How does an antibody grip a surface where acidic and basic side chains crowd around a few hydrophobic ones? Burying a charge costs energy unless a partner replaces the water it loses. That is the problem posed by the helices and connecting loop at this site on a core-binding (CB) domain-containing protein from an Actinomycetota bacterium.

The target sequence: MASDSSIEIFLSHLSVERGMSKNTLQSYRRDLHSFQEFLSLRNRSISSAETADVEAFISSLKDGELKPSSIARTVVAIRILHVK

The starting antibody Fv: VH: QVQLQQSGSEMARPGASVKLPCKASGDPGVRPRIHWVKQRHGHGPEWIGNIEMFDGDTNYAEKFKNKVTLTVDRSSRTVYMHLSRLTSEDSAVYYCTRVKGKRGLGYWGQGTSLTVSS VL: DILMTQTPLSLPVSLGDQASISCRSSQNLLDSNGNILLEWYLQRPGQSPKLLIYKASNRASGVPDRFSGSGSGTDFTLKISRVEAEDLGIYYCFQSLEYPRTFGGGTKLEIK

Predicted starting complex, target first:
């Protein structure tokens, strides 16, 4: 549904532009893959995602058992991905 | 429609190690945790620990930190509980379980009966 | 660790009786949102535990209304208004406020 190439292009950009560690990039990859899977159930892709989709995903994370720090990291990853 | 599939019975000798699977199927949810519970015959359940399926983050009860290691294979949606240096005290039924929404542990495997004997 | 203490250990009943099971925690179970993170489970012979009550007083899906949970602070009660044969088994309280998660010692509901 959503393209793996979108996430990998984004992560490659972060690696080059910000010099992020491999561990940080791998964490973001997992966060964004989770977002991609959520979107596919709503017939959306990362490229077609809208504010309402992001809000629904974050709400869904808060309803689960994720640590607050993991939710915060996921929010950061999505925010950076959507910088225009 | 969420199901947690466990093996039925496992046998092992004292001193050995065993790897108990818990395979998730159905609605994946959003980054669920799989919890593990030990129940010896005639005893109440004990919480062992849990693992987050996407990033592998773990929590363990102190009693089990040197006995149990939890791992996840994301491609197969399977969590493994590794038990080491087995003794007869490890003979028990082991359940994997998952929270249903914010409503407690609503999904349970059928349990794996582990017997450790010479 | 939060200690969970159940009484009684065994509760003999006749079918149709009201049953009342007590759980006491070693500390308050309120989270920062005001939820009481106390759950009740029933384990019938040979089966996995089954969730009955979450957040102290909410019935899980499919649980009959003869089950009710109450309590606050450190004292919690599960009541069964009219015991049926399917209700027999061992009841456990459980706290999900902090790690490690802990169960009570159990209360066996059985025919006298």
């Amino acid at each position: 549904m959503a393209s793996d190439s979108s996430i990998e292009i984004f992560l490659s950009h972060l690696s080059v532009e910000r010099g992020m560690s491999k561990n940080t990039l791998q964490s973001y990859r997992r966060d964004l893959h989770s977002f991609q899977e959520f979107l596919s159930l709503r017939n959306r892709s990362i490229s077609s995602a809208e504010t309402a989709d992001v809000e629904a995903f974050i709400s869904s994370l808060k309803d689960g058992e994720l640590k607050p720090s993991s939710i915060a990291r996921t929010v950061v990853a999505i925010r950076i991905l959507h910088v225009k | 429609q969420v199901q947690l599939q466990q093996s039925g019975s496992e046998m092992a000798r004292p001193g050995a190690s065993v790897k108990l699977p818990c395979k998730a199927s159905g609605d994946p949810g959003v980054r669920p945790r799989i919890h593990w519970v030990k129940q010896r015959h005639g005893h109440g359940p004990e919480w062992i620990g849990n693992i987050e399926m996407f990033d592998g983050d773990t929590n363990y009860a102190e009693k089990f930190k040197n006995k149990v290691t939890l791992t996840v294979d994301r491609s197969s949606r399977t969590v493994y509980m590794h038990l080491s240096r087995l003794t007869s005290e490890d003979s028990a039924v082991y359940y994997c379980t998952r929270v249903k929404g914010k409503r407690g542990l609503g999904y349970w495997g059928q349990g794996t009966s582990l017997t450790v004997s010479s | 660790d939060i200690l969970m203490t159940q009484t009684p250990l065994s509760l003999p009943v006749s079918l149709g009786d009201q049953a009342s099971i007590s759980c006491r925690s070693s500390q308050n179970l309120l989270d920062s949102n005001g939820n009481i993170l106390l759950e009740w489970y029933l384990q019938r012979p040979g089966q996995s535990p089954k969730l009955l009550i979450y957040k102290a007083s909410n019935r899980a899906s499919g649980v009959p209304d003869r089950f009710s949970g109450s309590g606050s602070g450190t004292d919690f009660t599960l009541k069964i208004s009219r015991v049926e044969a399917e209700d027999l088994g061992i009841y456990y309280c459980f706290q999900s406020l902090e790690y490690p998660r802990t169960f009570g010692g159990g209360t066996k509901l059985e025919i006298k």

H: and L: mark the antibody's heavy and light chains, each numbered sequentially; residues without a prefix belong to the target. Every structure and outcome here is computed, and none is measured. Each trial is compared with the template, the best design so far.

## Trial 1: Two threonines

Which way does predicted binding move with H:F54T/V99T? Downward, so the template stays. H:Phe54 in CDR-H2 lies against His33, Ser34 and Glu37, while H:Val99 in CDR-H3 touches Glu65. The variant cannot be placed reliably; perhaps small, polar threonines cover these surfaces poorly.

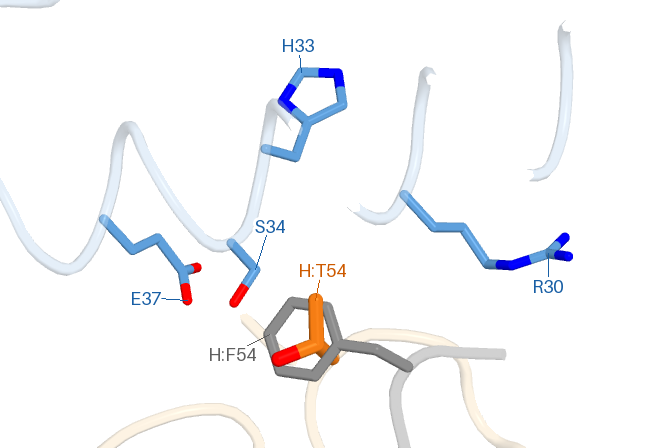
H:F54T near Arg30, His33, Ser34 and Glu37, with the old side chain gray, the new orange and the target's residues blue. Throughout, dashed lines are the polar contacts of just the one model drawn; the discussion ignores those that don't recur across predictions.

## Trial 2: Neighbors in CDR-H2

Would H:F54D/D55P hurt binding? Yes, it is predicted to, and we drop it. Aspartate replaces the ring beside acidic Glu37, and proline constrains a position that grazed Arg30. With no trustworthy pose, either edit could be responsible.

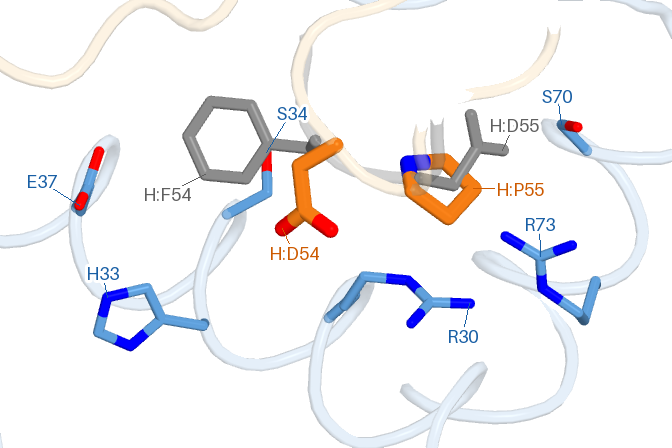
H:F54D/D55P laid onto the template's pose, near Arg30, His33, Ser34 and Glu37.

## Trial 3: A lysine in CDR-H3

Does binding get better or worse with H:K102N? Neither, the prediction says, and the template stands. H:Lys102 only brushes Lys62, Asp63 and Gly64, and asparagine makes no lasting contact, so there was probably little to lose.

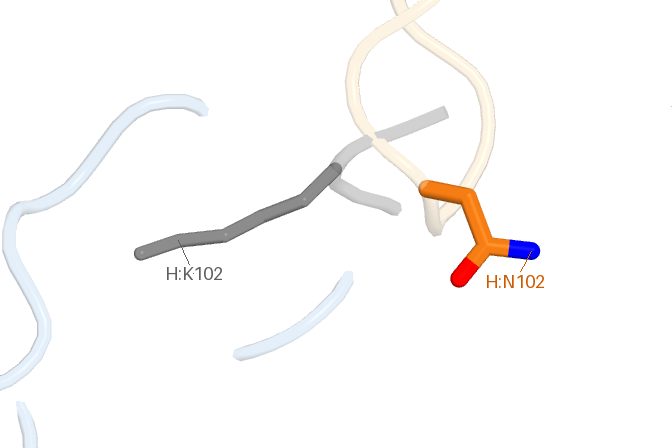
H:K102N, with the old binder laid onto the new pose and no target residue close enough to draw.

## Trial 4: A proline in CDR-H1

Does H:P32A bind more or less avidly than the template? More avidly, by prediction, and it becomes the template. Proline had no steady contact and alanine merely grazes Gly64, but neighboring H:Arg33 gains a backbone-to-backbone hydrogen bond with Gly64. H:Val30 trades Phe57 and Leu61 for Glu37. Removing proline's ring plausibly lets the loop resettle.

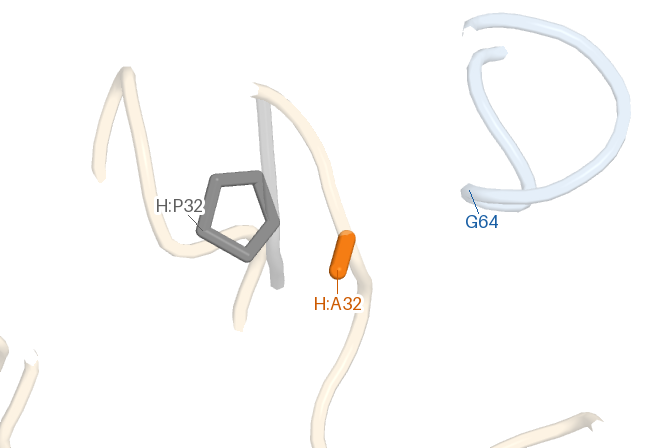
H:P32A beside Gly64.

## Trial 5: An aspartate in CDR-H2

Is binding diminished by H:D57Y? Yes, greatly in the prediction, so it is discarded. H:Asp57 forms a salt bridge with Lys67, which a neutral, bulky tyrosine cannot reproduce. Lost charge or added size may explain why no reliable pose emerges.

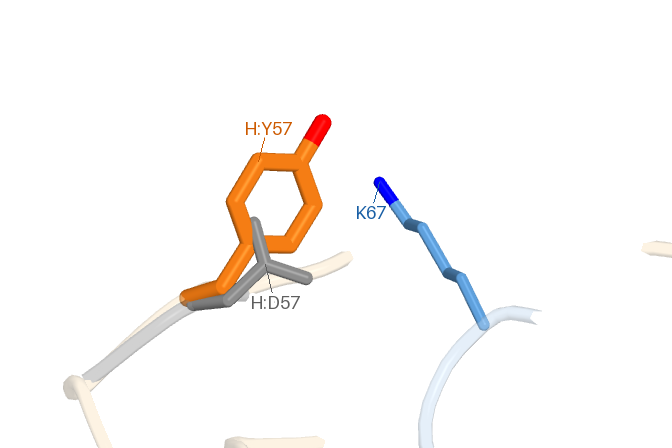
H:D57Y laid onto the template's pose, near Lys67.

## Trial 6: Two arginines

In which direction does H:R33S/R98S send predicted binding? Steeply downward; we keep the template. H:Arg33 hydrogen-bonds to the backbone of Gly64 and Glu65, and H:Arg98 skims Asp63 and Gly64. The variant's pose is uncertain, but removing two positive charges facing an acidic loop is a plausible cause.

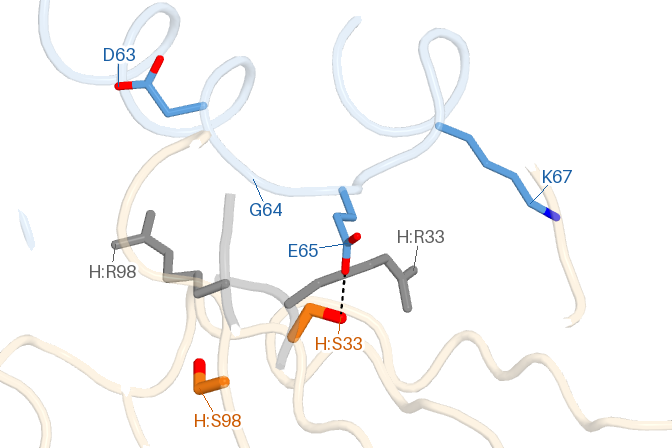
H:R33S/R98S near Asp63, Gly64, Glu65 and Lys67.

## Trial 7: Positions 29 and 102

Would H:G29N/K102R weaken the grip? No, it is predicted to help, and both edits enter the template. Glycine hardly reached Arg42, whereas H:Asn29 rests on Ser60. Lysine leaned on Lys62; H:Arg102, despite that nearby like charge, adds a salt bridge with Asp63 and a hydrogen bond to Ser59. Either edit, or both, may supply the gain.

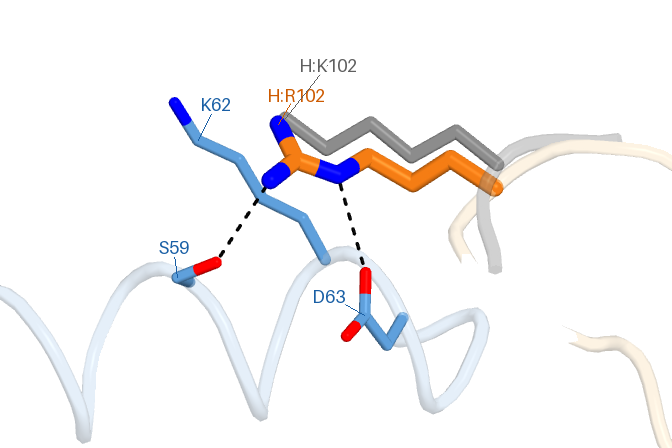
H:K102R with Ser59, Lys62 and Asp63.

## Trial 8: Positions 30 and 54

Is H:V30Y/F54E better or worse for binding? Far worse, as modelled, and we leave it behind. Tyrosine keeps valine's contacts with Ser34 and Glu37 but loses Phe38. Glutamate gives up the phenylalanine's packing for a salt bridge with Arg30, close to negative Asp31, and the pose shifts. The new ion pair apparently cannot cover the losses.

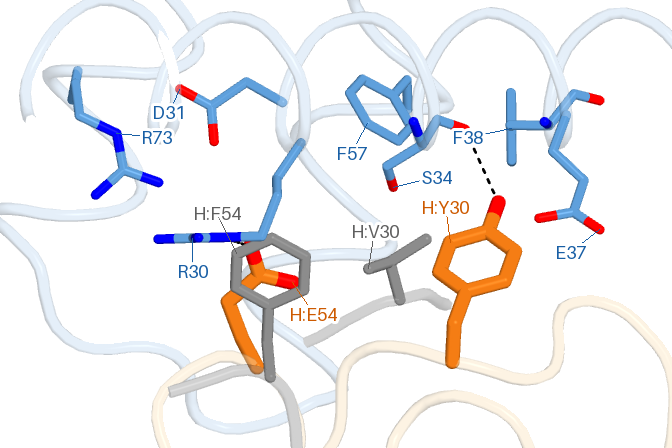
H:V30Y/F54E near Arg30, Asp31, Ser34, Glu37 and Phe38, with the old binder laid onto the new pose.

## Trial 9: Positions 32 and 99

Does H:A32N/V99R bind more or less avidly? About equally, by prediction, so the template holds. Asparagine grazes Gly64 as alanine did. H:Arg99 keeps valine's contact with Glu65 and adds hydrogen bonds to the backbone of Lys62 and Asp63. L:Arg101 pairs with Glu65, but H:Asn29 leaves Ser60; gains and costs may cancel.

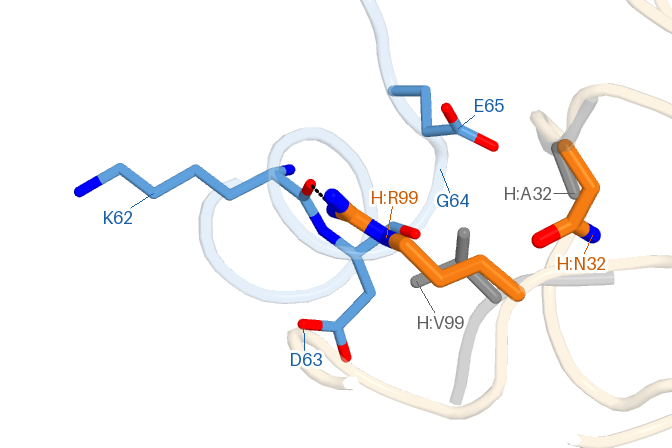
H:A32N/V99R near Lys62, Asp63, Gly64 and Glu65.

## Trial 10: Positions 28 and 99

Does H:P28N/V99I diminish binding? No, predicted binding is enhanced, and we carry both forward. Position 28 stays marginal, while isoleucine extends valine's contact with Glu65 to Gly64. The pose shifts: H:Arg33 loses its hydrogen bonds to that loop, but H:Asn29 now bonds to the backbone of Ser60 and Asp63 and touches Leu61. This reseating may matter more than either side chain alone.

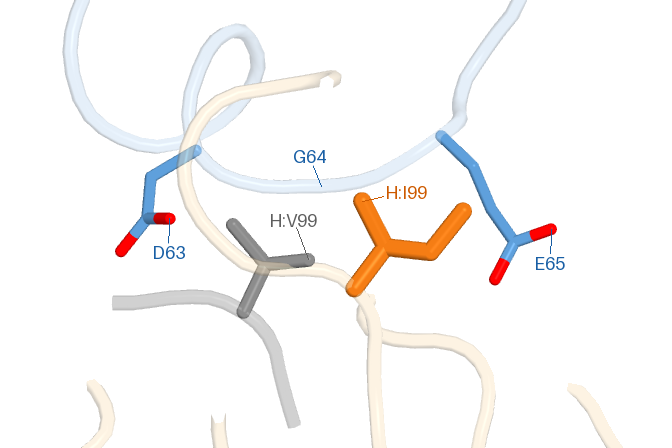
H:V99I beside Asp63, Gly64 and Glu65.

## Trial 11: Positions 31 and 35

Which way does H:R31W/H35R take predicted binding? Sharply downward, leaving the template unchanged. H:Arg31 packs against Arg30, Ser34, Leu61 and Leu66 and pairs with Asp31, while H:His35 hydrogen-bonds to Glu65. No dependable pose remains; the bulkier tryptophan or longer arginine may simply not fit.

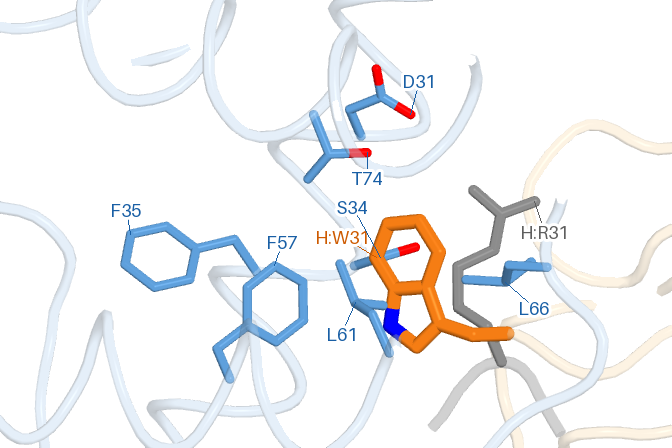
H:R31W among Asp31, Ser34, Phe57, Leu61 and Leu66.

## Trial 12: Adjacent asparagines

Would H:N28Y/N29Q hurt? Yes, binding is expected to suffer, and neither edit is kept. Tyrosine turns a marginal position into a hydrogen bond with Glu37 and a contact with Leu41. Glutamine, however, retains only asparagine's bond to the Ser60 backbone. As the pose shifts, H:Arg98 also loses its bond to the Asp63 backbone, suggesting that hold on the loop matters.

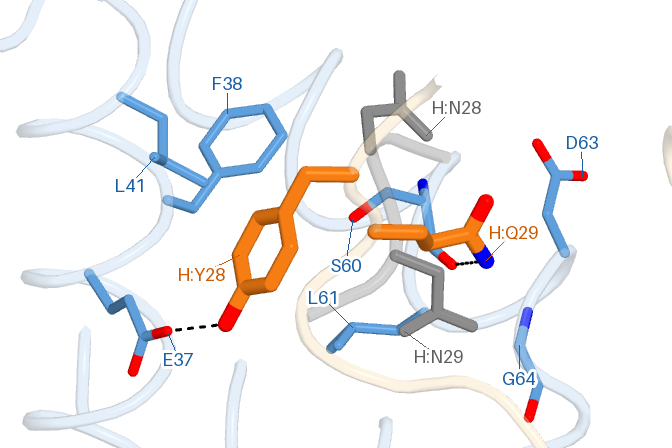
H:N28Y/N29Q near Glu37, Leu41, Ser60, Leu61 and Asp63.

## Trial 13: The light chain

Does L:L37E make binding worse or better? Neither, according to the prediction; the template stays. At this CDR-L1 position neither leucine nor glutamate holds steady contact with the target, which probably explains the indifference.

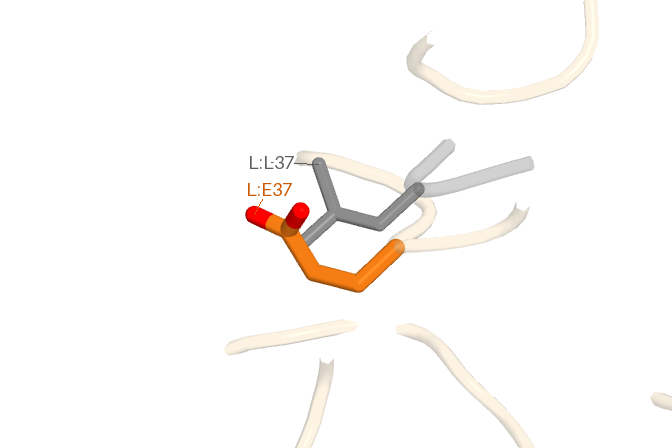
L:L37E, with no target residue close enough to draw.

## Trial 14: Leucine and valine

Is H:N29L/I99V a more or less avid binder? Less avid in the model, so we set it aside. Leucine lacks asparagine's hydrogen-bonding amide and loses steady contact with the target. Valine keeps Glu65 but gives up Gly64. Both changes plausibly loosen the hold on the loop.

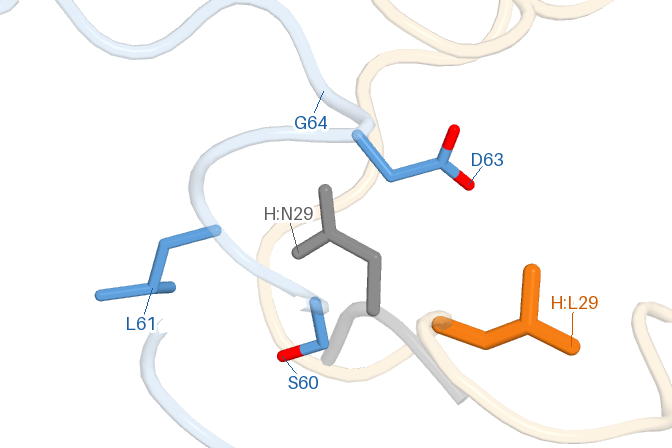
H:N29L near Ser60, Leu61, Asp63 and Gly64.

## Trial 15: Positions 55 and 98

Is binding diminished with H:D55E/R98H? Yes, as computed, and the template remains. The longer glutamate turns a glancing contact with Arg30 into a salt bridge. But H:Arg98 held Asp63 by charge, packing and a hydrogen bond to its backbone, and histidine scarcely reaches it. H:Asn29 loses its Asp63 bond too, so the cost probably lies there.

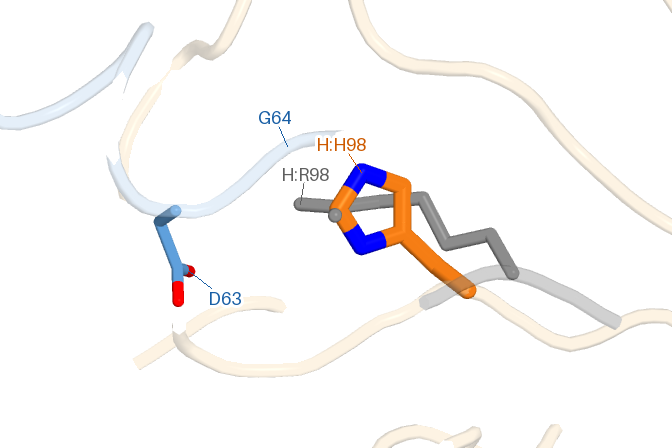
H:R98H near Asp63 and Gly64.

## Trial 16: Positions 31 and 54

Where does predicted binding go with H:R31N/F54I? Far downward, so we keep neither edit. Asparagine hydrogen-bonds to Ser34 and still touches Leu66, but loses arginine's contacts with Asp31 and Leu61. Isoleucine meets Arg30 and Leu66, abandoning the ring's hold on His33, Ser34 and Glu37. The pose shifts, perhaps because the smaller pair covers the helix poorly.

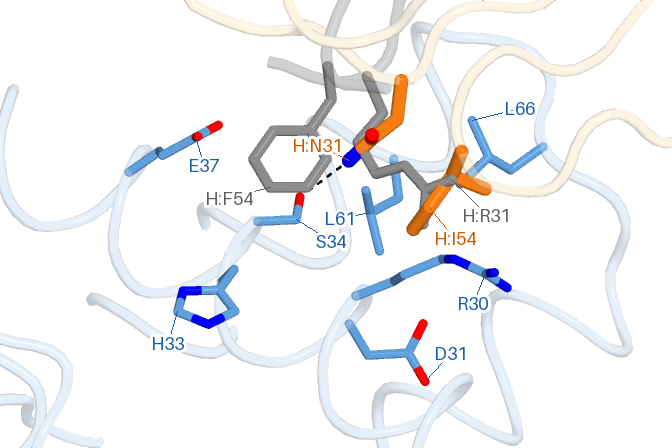
H:R31N/F54I near Arg30, Asp31, His33, Ser34, Glu37 and Leu66.

## Trial 17: Phenylalanine and lysine

Would H:N29F/R102K harm binding? Yes, the predicted harm is large, and the template stands. Phenylalanine keeps none of asparagine's contacts. H:Arg102, which by now bonds to the Leu66 backbone and rests on Pro68, gives way to a lysine that just brushes Lys62 and Asp63. H:Tyr107 also releases Asp63. Several holds on the loop vanish together, a likely cause.

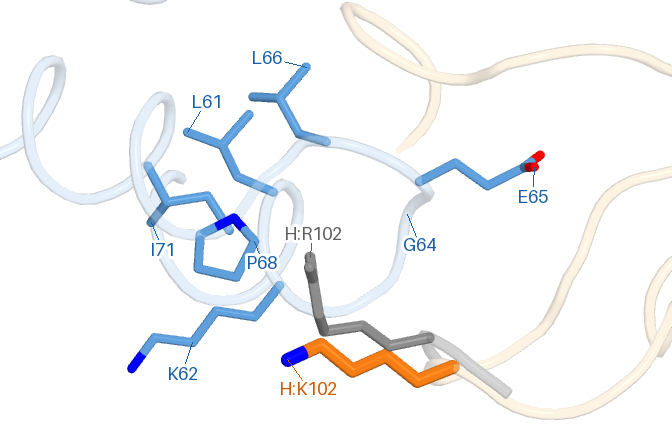
H:R102K near Lys62, Gly64, Leu66 and Pro68.

## Trial 18: Positions 31 and 55

Does binding get worse or better with H:R31K/D55E? Neither is predicted, so the template is retained. Lysine preserves arginine's packing on Ser34, Leu61 and Leu66, shedding both the Asp31 salt bridge and the closeness to positive Arg30 and Arg73. Those changes may offset each other. Glutamate lies against Arg30, which aspartate only grazed.

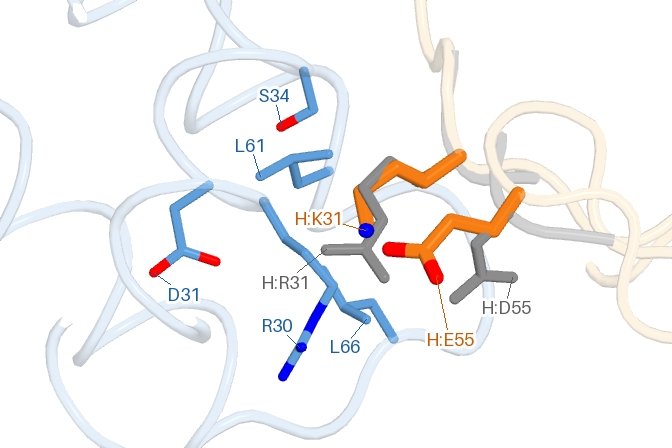
H:R31K/D55E near Arg30, Asp31, Ser34, Leu61 and Leu66.

## What the target wants

The best design is the template from trial 10, carrying H:P28N/G29N/P32A/V99I/K102R: VH: QVQLQQSGSEMARPGASVKLPCKASGDNNVRARIHWVKQRHGHGPEWIGNIEMFDGDTNYAEKFKNKVTLTVDRSSRTVYMHLSRLTSEDSAVYYCTRIKGRRGLGYWGQGTSLTVSS VL: DILMTQTPLSLPVSLGDQASISCRSSQNLLDSNGNILLEWYLQRPGQSPKLLIYKASNRASGVPDRFSGSGSGTDFTLKISRVEAEDLGIYYCFQSLEYPRTFGGGTKLEIK

It is predicted to bind far better than the starting antibody, with moderate confidence in the modelled interface.

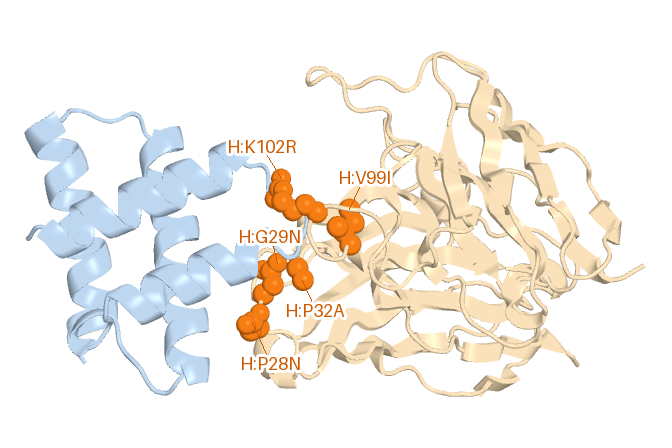
The final complex, with the target pale blue, the binder pale orange and side chains that differ from the start as orange spheres.

So what do the predictions favor? Around the target's loop, they favor hydrogen-bond donors and positive charge: H:Asn29 for the Ser60 and Asp63 backbone, H:Arg98 and H:Tyr107 for Asp63, H:His35 for Glu65, and H:Arg102 for the Leu66 backbone. H:Ile99 adds compact packing, and alanine is preferred to proline at H:32.

Along the helix, they favor compact H:Val30, aromatic H:Phe54 and a long, basic side chain at H:31, where lysine appears tolerated. Framework H:Arg74 supplies a salt bridge to Glu37.

The predictions argue against tyrosine at H:57, hydrophobic side chains at H:29, and giving up H:Phe54 or H:Arg98, although all but the first were tested only in paired edits. A new salt bridge appears to be poor compensation for lost packing or a weakened hold on Asp63.